# Fitting a minibinder to a Methanobrevibacter sensor histidine kinase

This site, on a sensor histidine kinase from Methanobrevibacter, posed a double chemical problem: a strand edge offered backbone hydrogen bonds, while the neighboring helix presented greasy side chains flanked by charges. A binder had to satisfy both without stranding polar groups away from water. Every structure and binding effect described here was predicted by computation, not measured.

The target sequence, possibly a single domain: MSNDELVPLTLIINELVINTLKYAFAGFSKDYSKNIGLTATRKDDCAEFHYFDNGTGLASNFDPEKSTGLGWVIIRSLVSQLNGSYEVYSDNGMHFKIRFPLSD

The starting 91-residue minibinder: DDEDEEILELAQFITLIFVEPFLEGDEPPIHASMNIYDDYIEFEVTVKYDDGSTLTYRARFYPDDDDDEDGFEGIEFEVEVDDDDDDDDDD

Computed backbone of the complex, before any changes:
Amino acid sequence: MSNDELVPLTLIINELVINTLKYAFAGFSKDYSKNIGLTATRKDDCAEFHYFDNGTGLASNFDPEKSTGLGWVIIRSLVSQLNGSYEVYSDNGMHFKIRFPLSD
Amino acid sequence: DDEDEEILELAQFITLIFVEPFLEGDEPPIHASMNIYDDYIEFEVTVKYDDGSTLTYRARFYPDDDDDEDGFEGIEFEVEVDDDDDDDDDD
């Protein structure tokens, strides 16, 4: 029983990277400094992982719980598989935070 | 979709350098910043560790060139190790 967390988290990151590279900078100037950032911490046998880009962000009426886009369906399922919780918001780009218990 | 392979390889690269080390607890990274360049699919990733050290990876996708058959069609990268970069100029 190795890393029950590795595969789901990797797949979540995959969907986020797809969103950033395909959509987040559409229409942006070529001089714009495009960036993806990641942070991760461990606290109280839980992990907190934060992905963000500095692109266009989310639509103003976006609700990740109601999204029927395939990527967000997948992300919700993978967060549930991790027994975790997540936040998504816009702040000079898109931000995704996930918190989940670590099993050793 | 022409960028699917590049996107997948970038995600695999992020998994290798950040996600796996974080989950394994083996000198875990705490931050990564990735810059994206248009002319080539070229990424500069700077990873910061809890002890203040950093590694910088420069990753470049090459166009798919099936005829070469190197078994190598993706990211080529360099690694630079930066010290804690204490300010040698103490003011």

The binder laid its first helix across the site and paired its first strand with the target's edge. Each round made two swaps in the incumbent, the best binder so far, so neither swap could be judged alone.

## The helix core and paired strand

The opening round combined Val19Ile and Asp38Pro. The valine had rested against target Leu9 and Phe49, while the loop aspartate grazed target Lys30. Predicted binding was weaker. Ile19 touched target Leu6, Leu9 and Ile13 but not Phe49, and Pro38 made no lasting contact. Either altered packing or a stiffer loop could have been responsible.

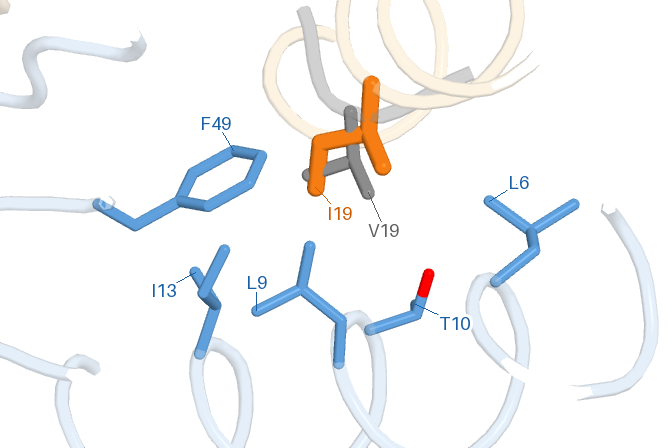
Val19Ile near target Leu6, Leu9, Ile13 and Phe49, with the old side chain gray, the new one orange and target residues blue. Only one of the repeated predictions is pictured each time, with dashes for its possible hydrogen bonds; the discussion ignores those that don't recur across predictions.

Ile30Met and Ala32Leu changed residues whose backbones paired with target Ala40 and Leu38, respectively; the alanine also touched Leu38's side chain. The pair was predicted to boost binding and entered the incumbent. Both backbone pairings survived, and binder Ile7 and Leu8 gained contacts on the target helix. Leucine perhaps filled the space beside Leu38 better than alanine.

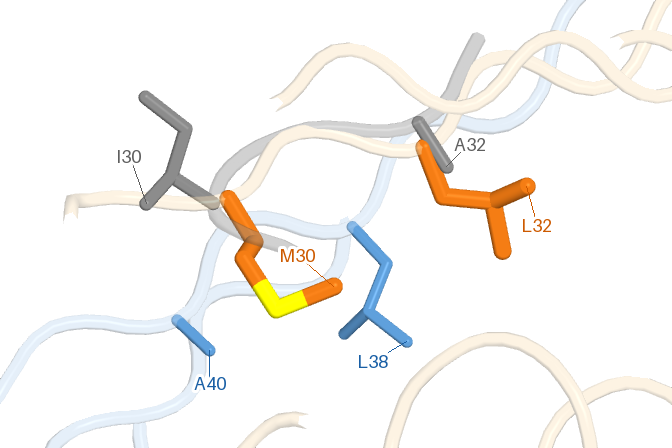
Ala32Leu and Ile30Met opposite target Leu38 and Ala40.

Next came Val19Arg and Leu32Met, replacing residues that had met target Leu6, Leu9 and Phe49, and target Leu38, respectively. This was a far poorer predicted binder, and was dropped. No reliable pose emerged, though burying arginine's charge in that oily patch would plausibly be costly.

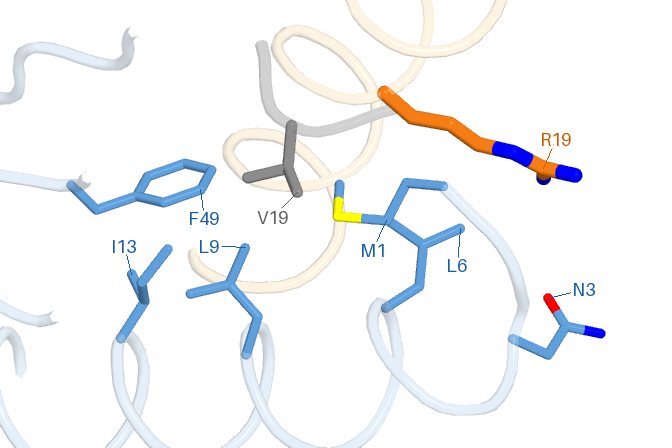
Val19Arg among target Leu6, Leu9, Ile13 and Phe49.

## The rim and the helix's far end

Asp4Asn and Asp38Asn neutralized two acids, the first salt-bridged to target Lys22, the second without a steady partner. Predicted binding was essentially unchanged, so the incumbent stayed. Asn4 hydrogen-bonded to Lys22 and Asn38 remained unengaged, suggesting that the salt bridge was dispensable.

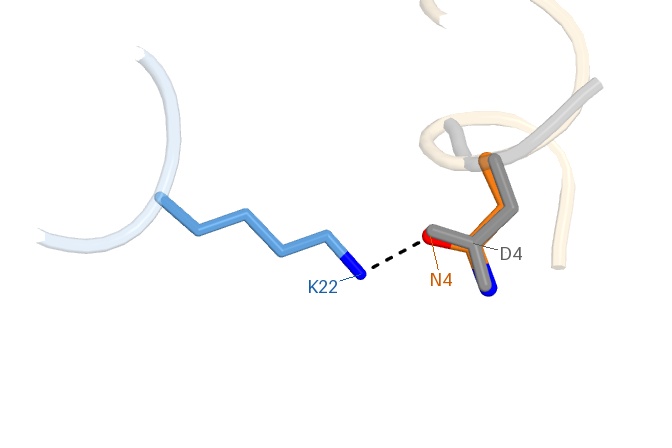
Asp4Asn beside target Lys22.

Leu23Ile and Gly25Asp followed; the leucine had touched target Leu6, and the glycine had brushed target Arg42. Expected affinity held level, and neither was kept. Ile23 added target Leu9 and Phe49, while Asp25 found no partner. Binder Asp26 took over Glu27's salt bridge to target Arg42, probably an even trade.

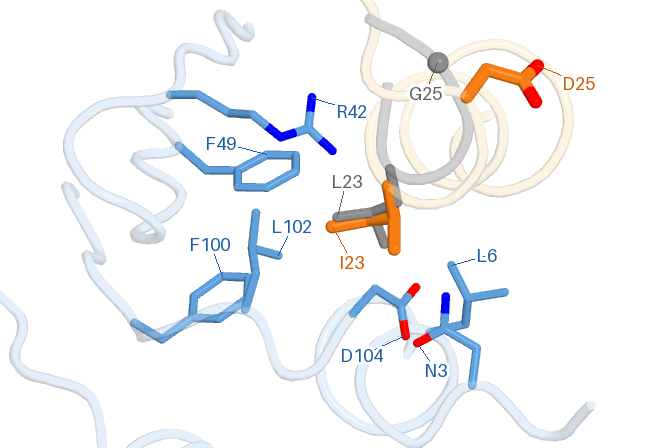
Leu23Ile and Gly25Asp near target Leu6, Arg42 and Phe49.

Phe22Ile removed a ring lying against target Ala40, Thr41, Arg42 and Phe49, while Asn35Gln lengthened a residue hydrogen-bonded to the target's own Asn35. Together they were expected to reduce affinity. Ile22 retained only Ala40 and Phe49, and Gln35 turned to target Ser33 and the Lys34 backbone. Isoleucine was probably too small to cover the ring's footprint.

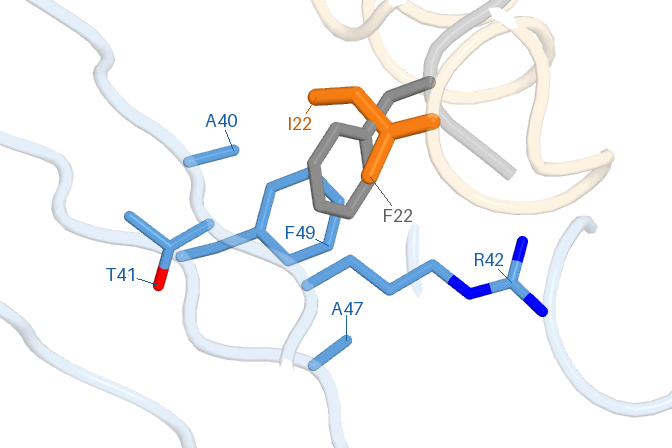
Phe22Ile against target Ala40, Thr41, Arg42 and Phe49.

Pro21Ile and Asp38Glu altered two residues with no persistent target contact. The swaps were expected to enhance affinity, and both were carried forward. Glu38, a methylene longer, formed a salt bridge with target Lys30. Ile21 stayed off the target, but replacing proline restored a backbone NH and may have regularized the helix. Binder Leu8 now met target Val17, Ile18 and Leu21, while binder Asp4 lost its salt bridge.

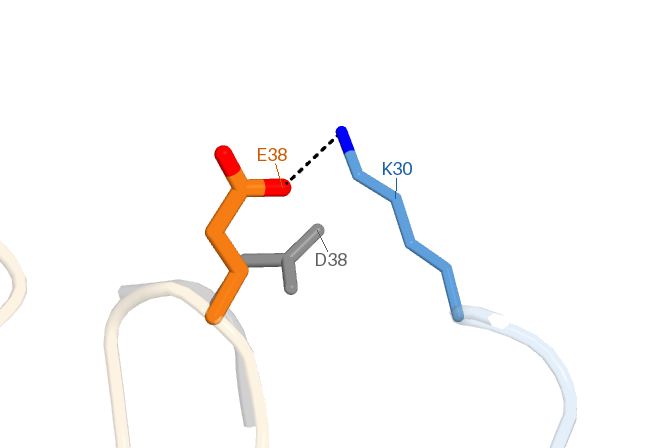
Asp38Glu beside target Lys30.

Asp4Leu and Asp26Arg then replaced one unengaged acid and another that skimmed target Arg42. They were predicted to diminish binding and were discarded. Leu4 reached target Leu21, but binder Gln12 lost its hold on target Asn14 and Val17. Arg26 made no steady contact and may have been repelled by Arg42.

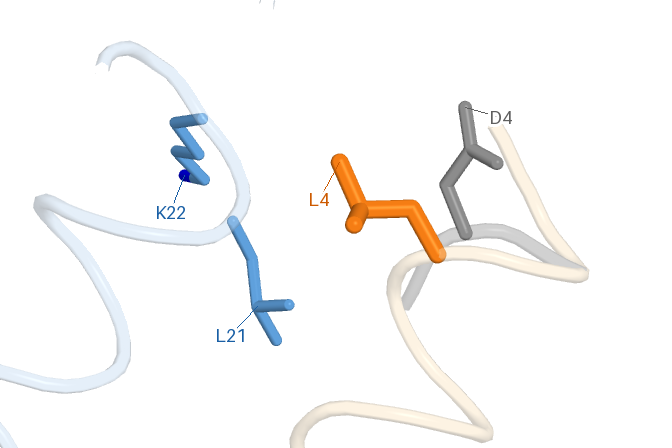
Asp4Leu near target Leu21 and Lys22.

Leu23Phe enlarged a residue touching target Glu5, Leu6 and Phe49, alongside Ala59Gly, away from the interface. Predicted binding scarcely moved, leaving the incumbent in place. Phe23 traded Phe49 for target Leu9, Phe100 and Leu102, while binder Phe22 lost target Arg42; Gly59 stayed out of contact. Gains and losses apparently cancelled.

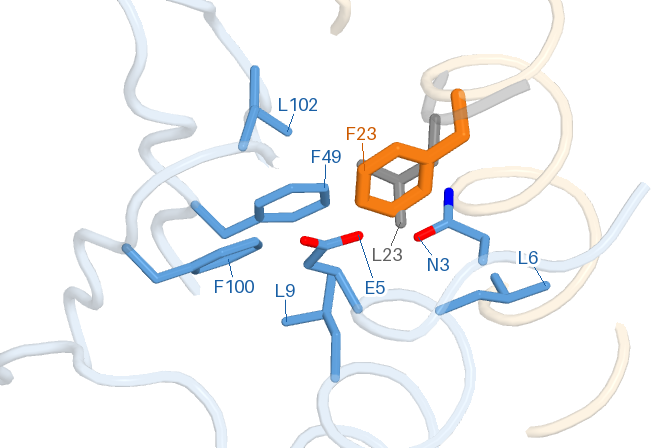
Leu23Phe near target Leu6, Leu9, Phe100 and Leu102.

## The helix's front end and the strand edge

Leu8Arg and Ser33Lys introduced positive charges where leucine had covered target Val17, Ile18 and Leu21, and serine had hydrogen-bonded to target Asn35. Predicted binding was much weaker. Arg8 kept only Ile18, Lys33 hardly reached the strand, and binder Met34 lost its backbone bond to target Asn35. Poorer hydrophobic cover and lost hydrogen bonds probably both counted.

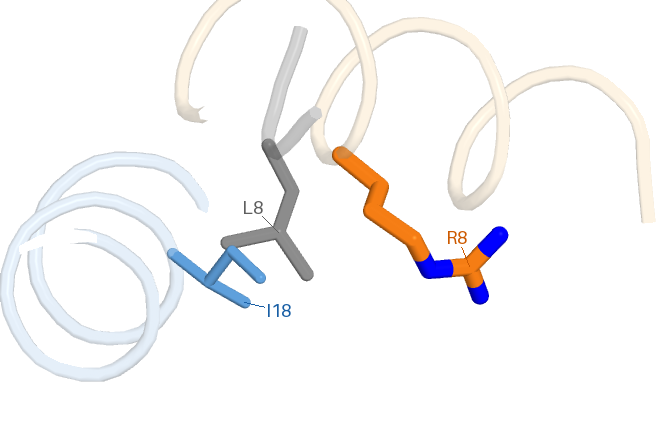
Leu8Arg beside target Ile18, with the old binder laid onto the new pose.

Glu5Arg and Ile7Leu changed residues that only grazed target Lys22 and Leu21, respectively. The result was a comparable predicted binder and was not retained. Arg5 had no stable contact and Leu7 remained marginal, as might be expected at the periphery.

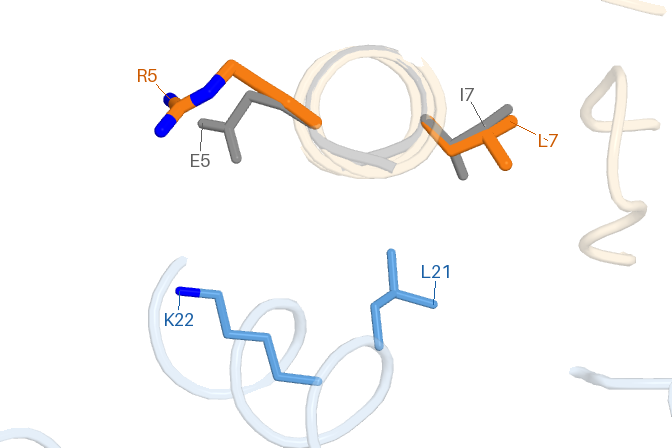
Ile7Leu and Glu5Arg near target Leu21 and Lys22.

Ser33Phe and Met34Phe put rings on the strand. The serine and the methionine backbone had both bonded to target Asn35, and the methionine had also paired and packed with target Ile36. Binding was predicted to diminish. Phe33 met target Gly37 and Phe52, and Phe34 preserved the Ile36 contacts, but both bonds to Asn35 vanished. The added packing seemingly failed to repay them.

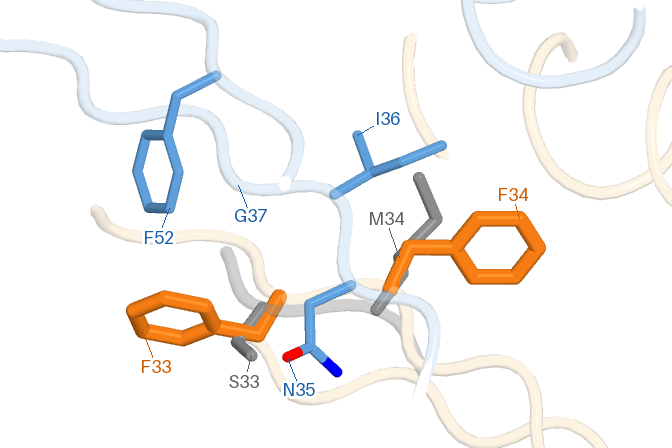
Met34Phe and Ser33Phe near target Asn35, Ile36, Gly37 and Phe52.

## The loops and the central contacts

Leu16His and Glu27Tyr replaced a leucine touching target Thr10 and a glutamate whose backbone bonded to target Arg42. Expected affinity was about the same, and the incumbent stood. His16 hydrogen-bonded to Thr10 and reached target Leu6, while Tyr27 lay against target Arg42 and Leu102. Lost backbone bonds to Arg42 may have offset these gains.

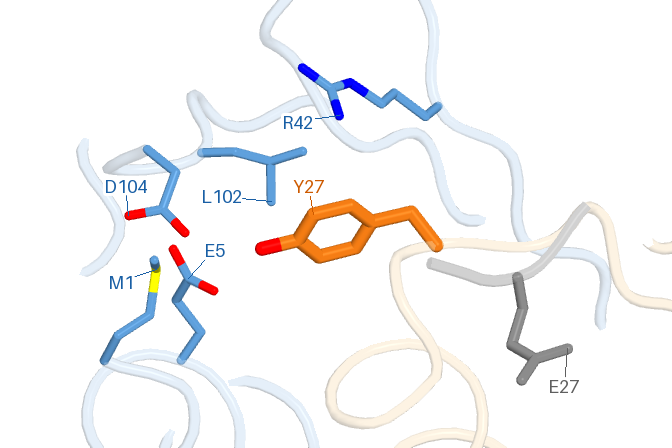
Glu27Tyr near target Arg42 and Leu102.

Leu32Ile and Glu38Tyr altered the contact with target Leu38 and the salt-bridge partner of target Lys30. They were expected to reduce affinity sharply. The pose was too uncertain to interpret, although tyrosine could not have supplied the glutamate's charge.

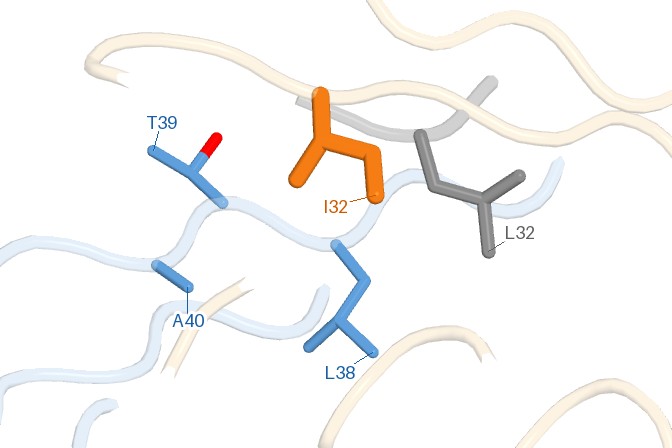
Leu32Ile near target Leu38, Thr39 and Ala40, with the variant laid onto the earlier design's pose.

Glu27Leu and Leu32Phe revisited the residues bonded through their backbones to target Arg42 and Leu38. This made a poorer predicted binder. Both bonds persisted and Phe32 still touched Leu38, so local contacts did not explain the decline. Binder Gln12 and Ile36 lost packing on the target helix, hinting that the ring wedged the surfaces apart.

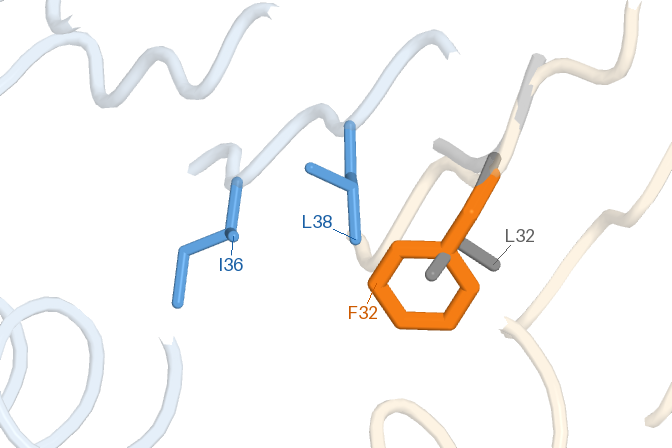
Leu32Phe beside target Ile36 and Leu38.

Ala11Gly trimmed a residue brushing target Val17 and Leu21, and Phe22Leu replaced the ring spanning target Ala40, Thr41, Arg42 and Phe49. Predicted binding was far weaker. Leu22 merely skimmed target Leu9 and Ala40, Gly11 grazed target Asn14 and Val17, and binder Leu8 lost much of its packing. Glycine may have loosened the helix, compounding the loss of the ring.

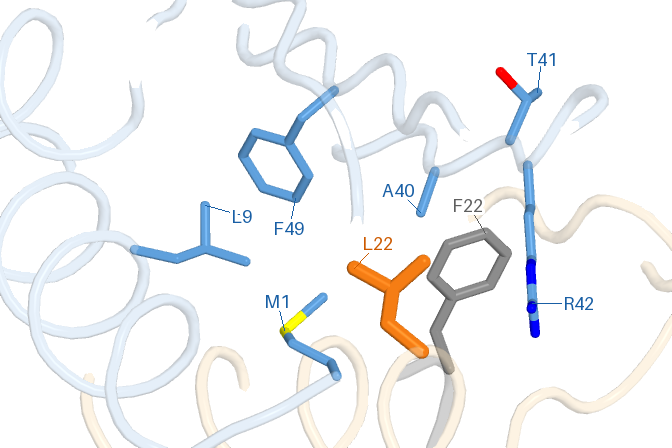
Phe22Leu near target Leu9, Ala40, Arg42 and Phe49.

## What the target wanted

The best design carried Pro21Ile, Ile30Met, Ala32Leu and Asp38Glu. It was a far better predicted binder than the start, with a confidently modelled interface.

Its sequence: DDEDEEILELAQFITLIFVEIFLEGDEPPMHLSMNIYEDYIEFEVTVKYDDGSTLTYRARFYPDDDDDEDGFEGIEFEVEVDDDDDDDDDD

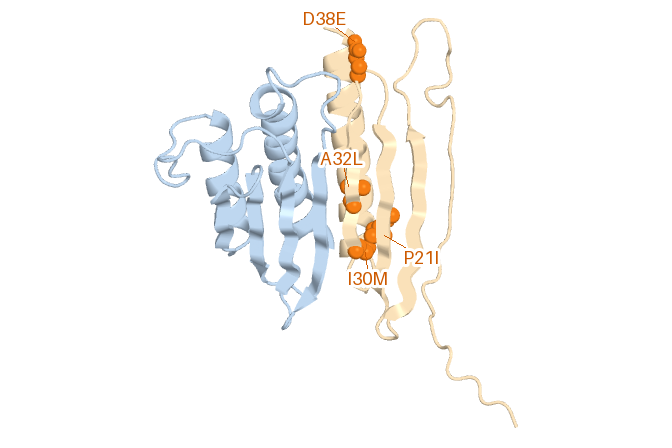
The final complex, target pale blue and binder pale orange, with side chains changed from the start as orange spheres.

With the caveat that every swap came paired, the predictions favored a hydrophobic binder helix: Leu8 against target Val17, Ile18 and Leu21, compact Val19 against target Leu6, Leu9 and Phe49, and aromatic Phe22 across target Ala40 to Arg42. Along the strand they favored intact backbone pairing, Leu32 against target Leu38, and small, polar Ser33 facing target Asn35. Beyond it, binder Glu38 supplied an acid long enough to reach target Lys30.

Binder position 23 tolerated other hydrophobic residues, and positions 5, 7 and 16 accepted the swaps tried, without predicted benefit. The predictions argued against arginine on the hydrophobic patches, smaller aliphatic replacements for binder Phe22, and added bulk along the strand at the expense of its hydrogen bonds.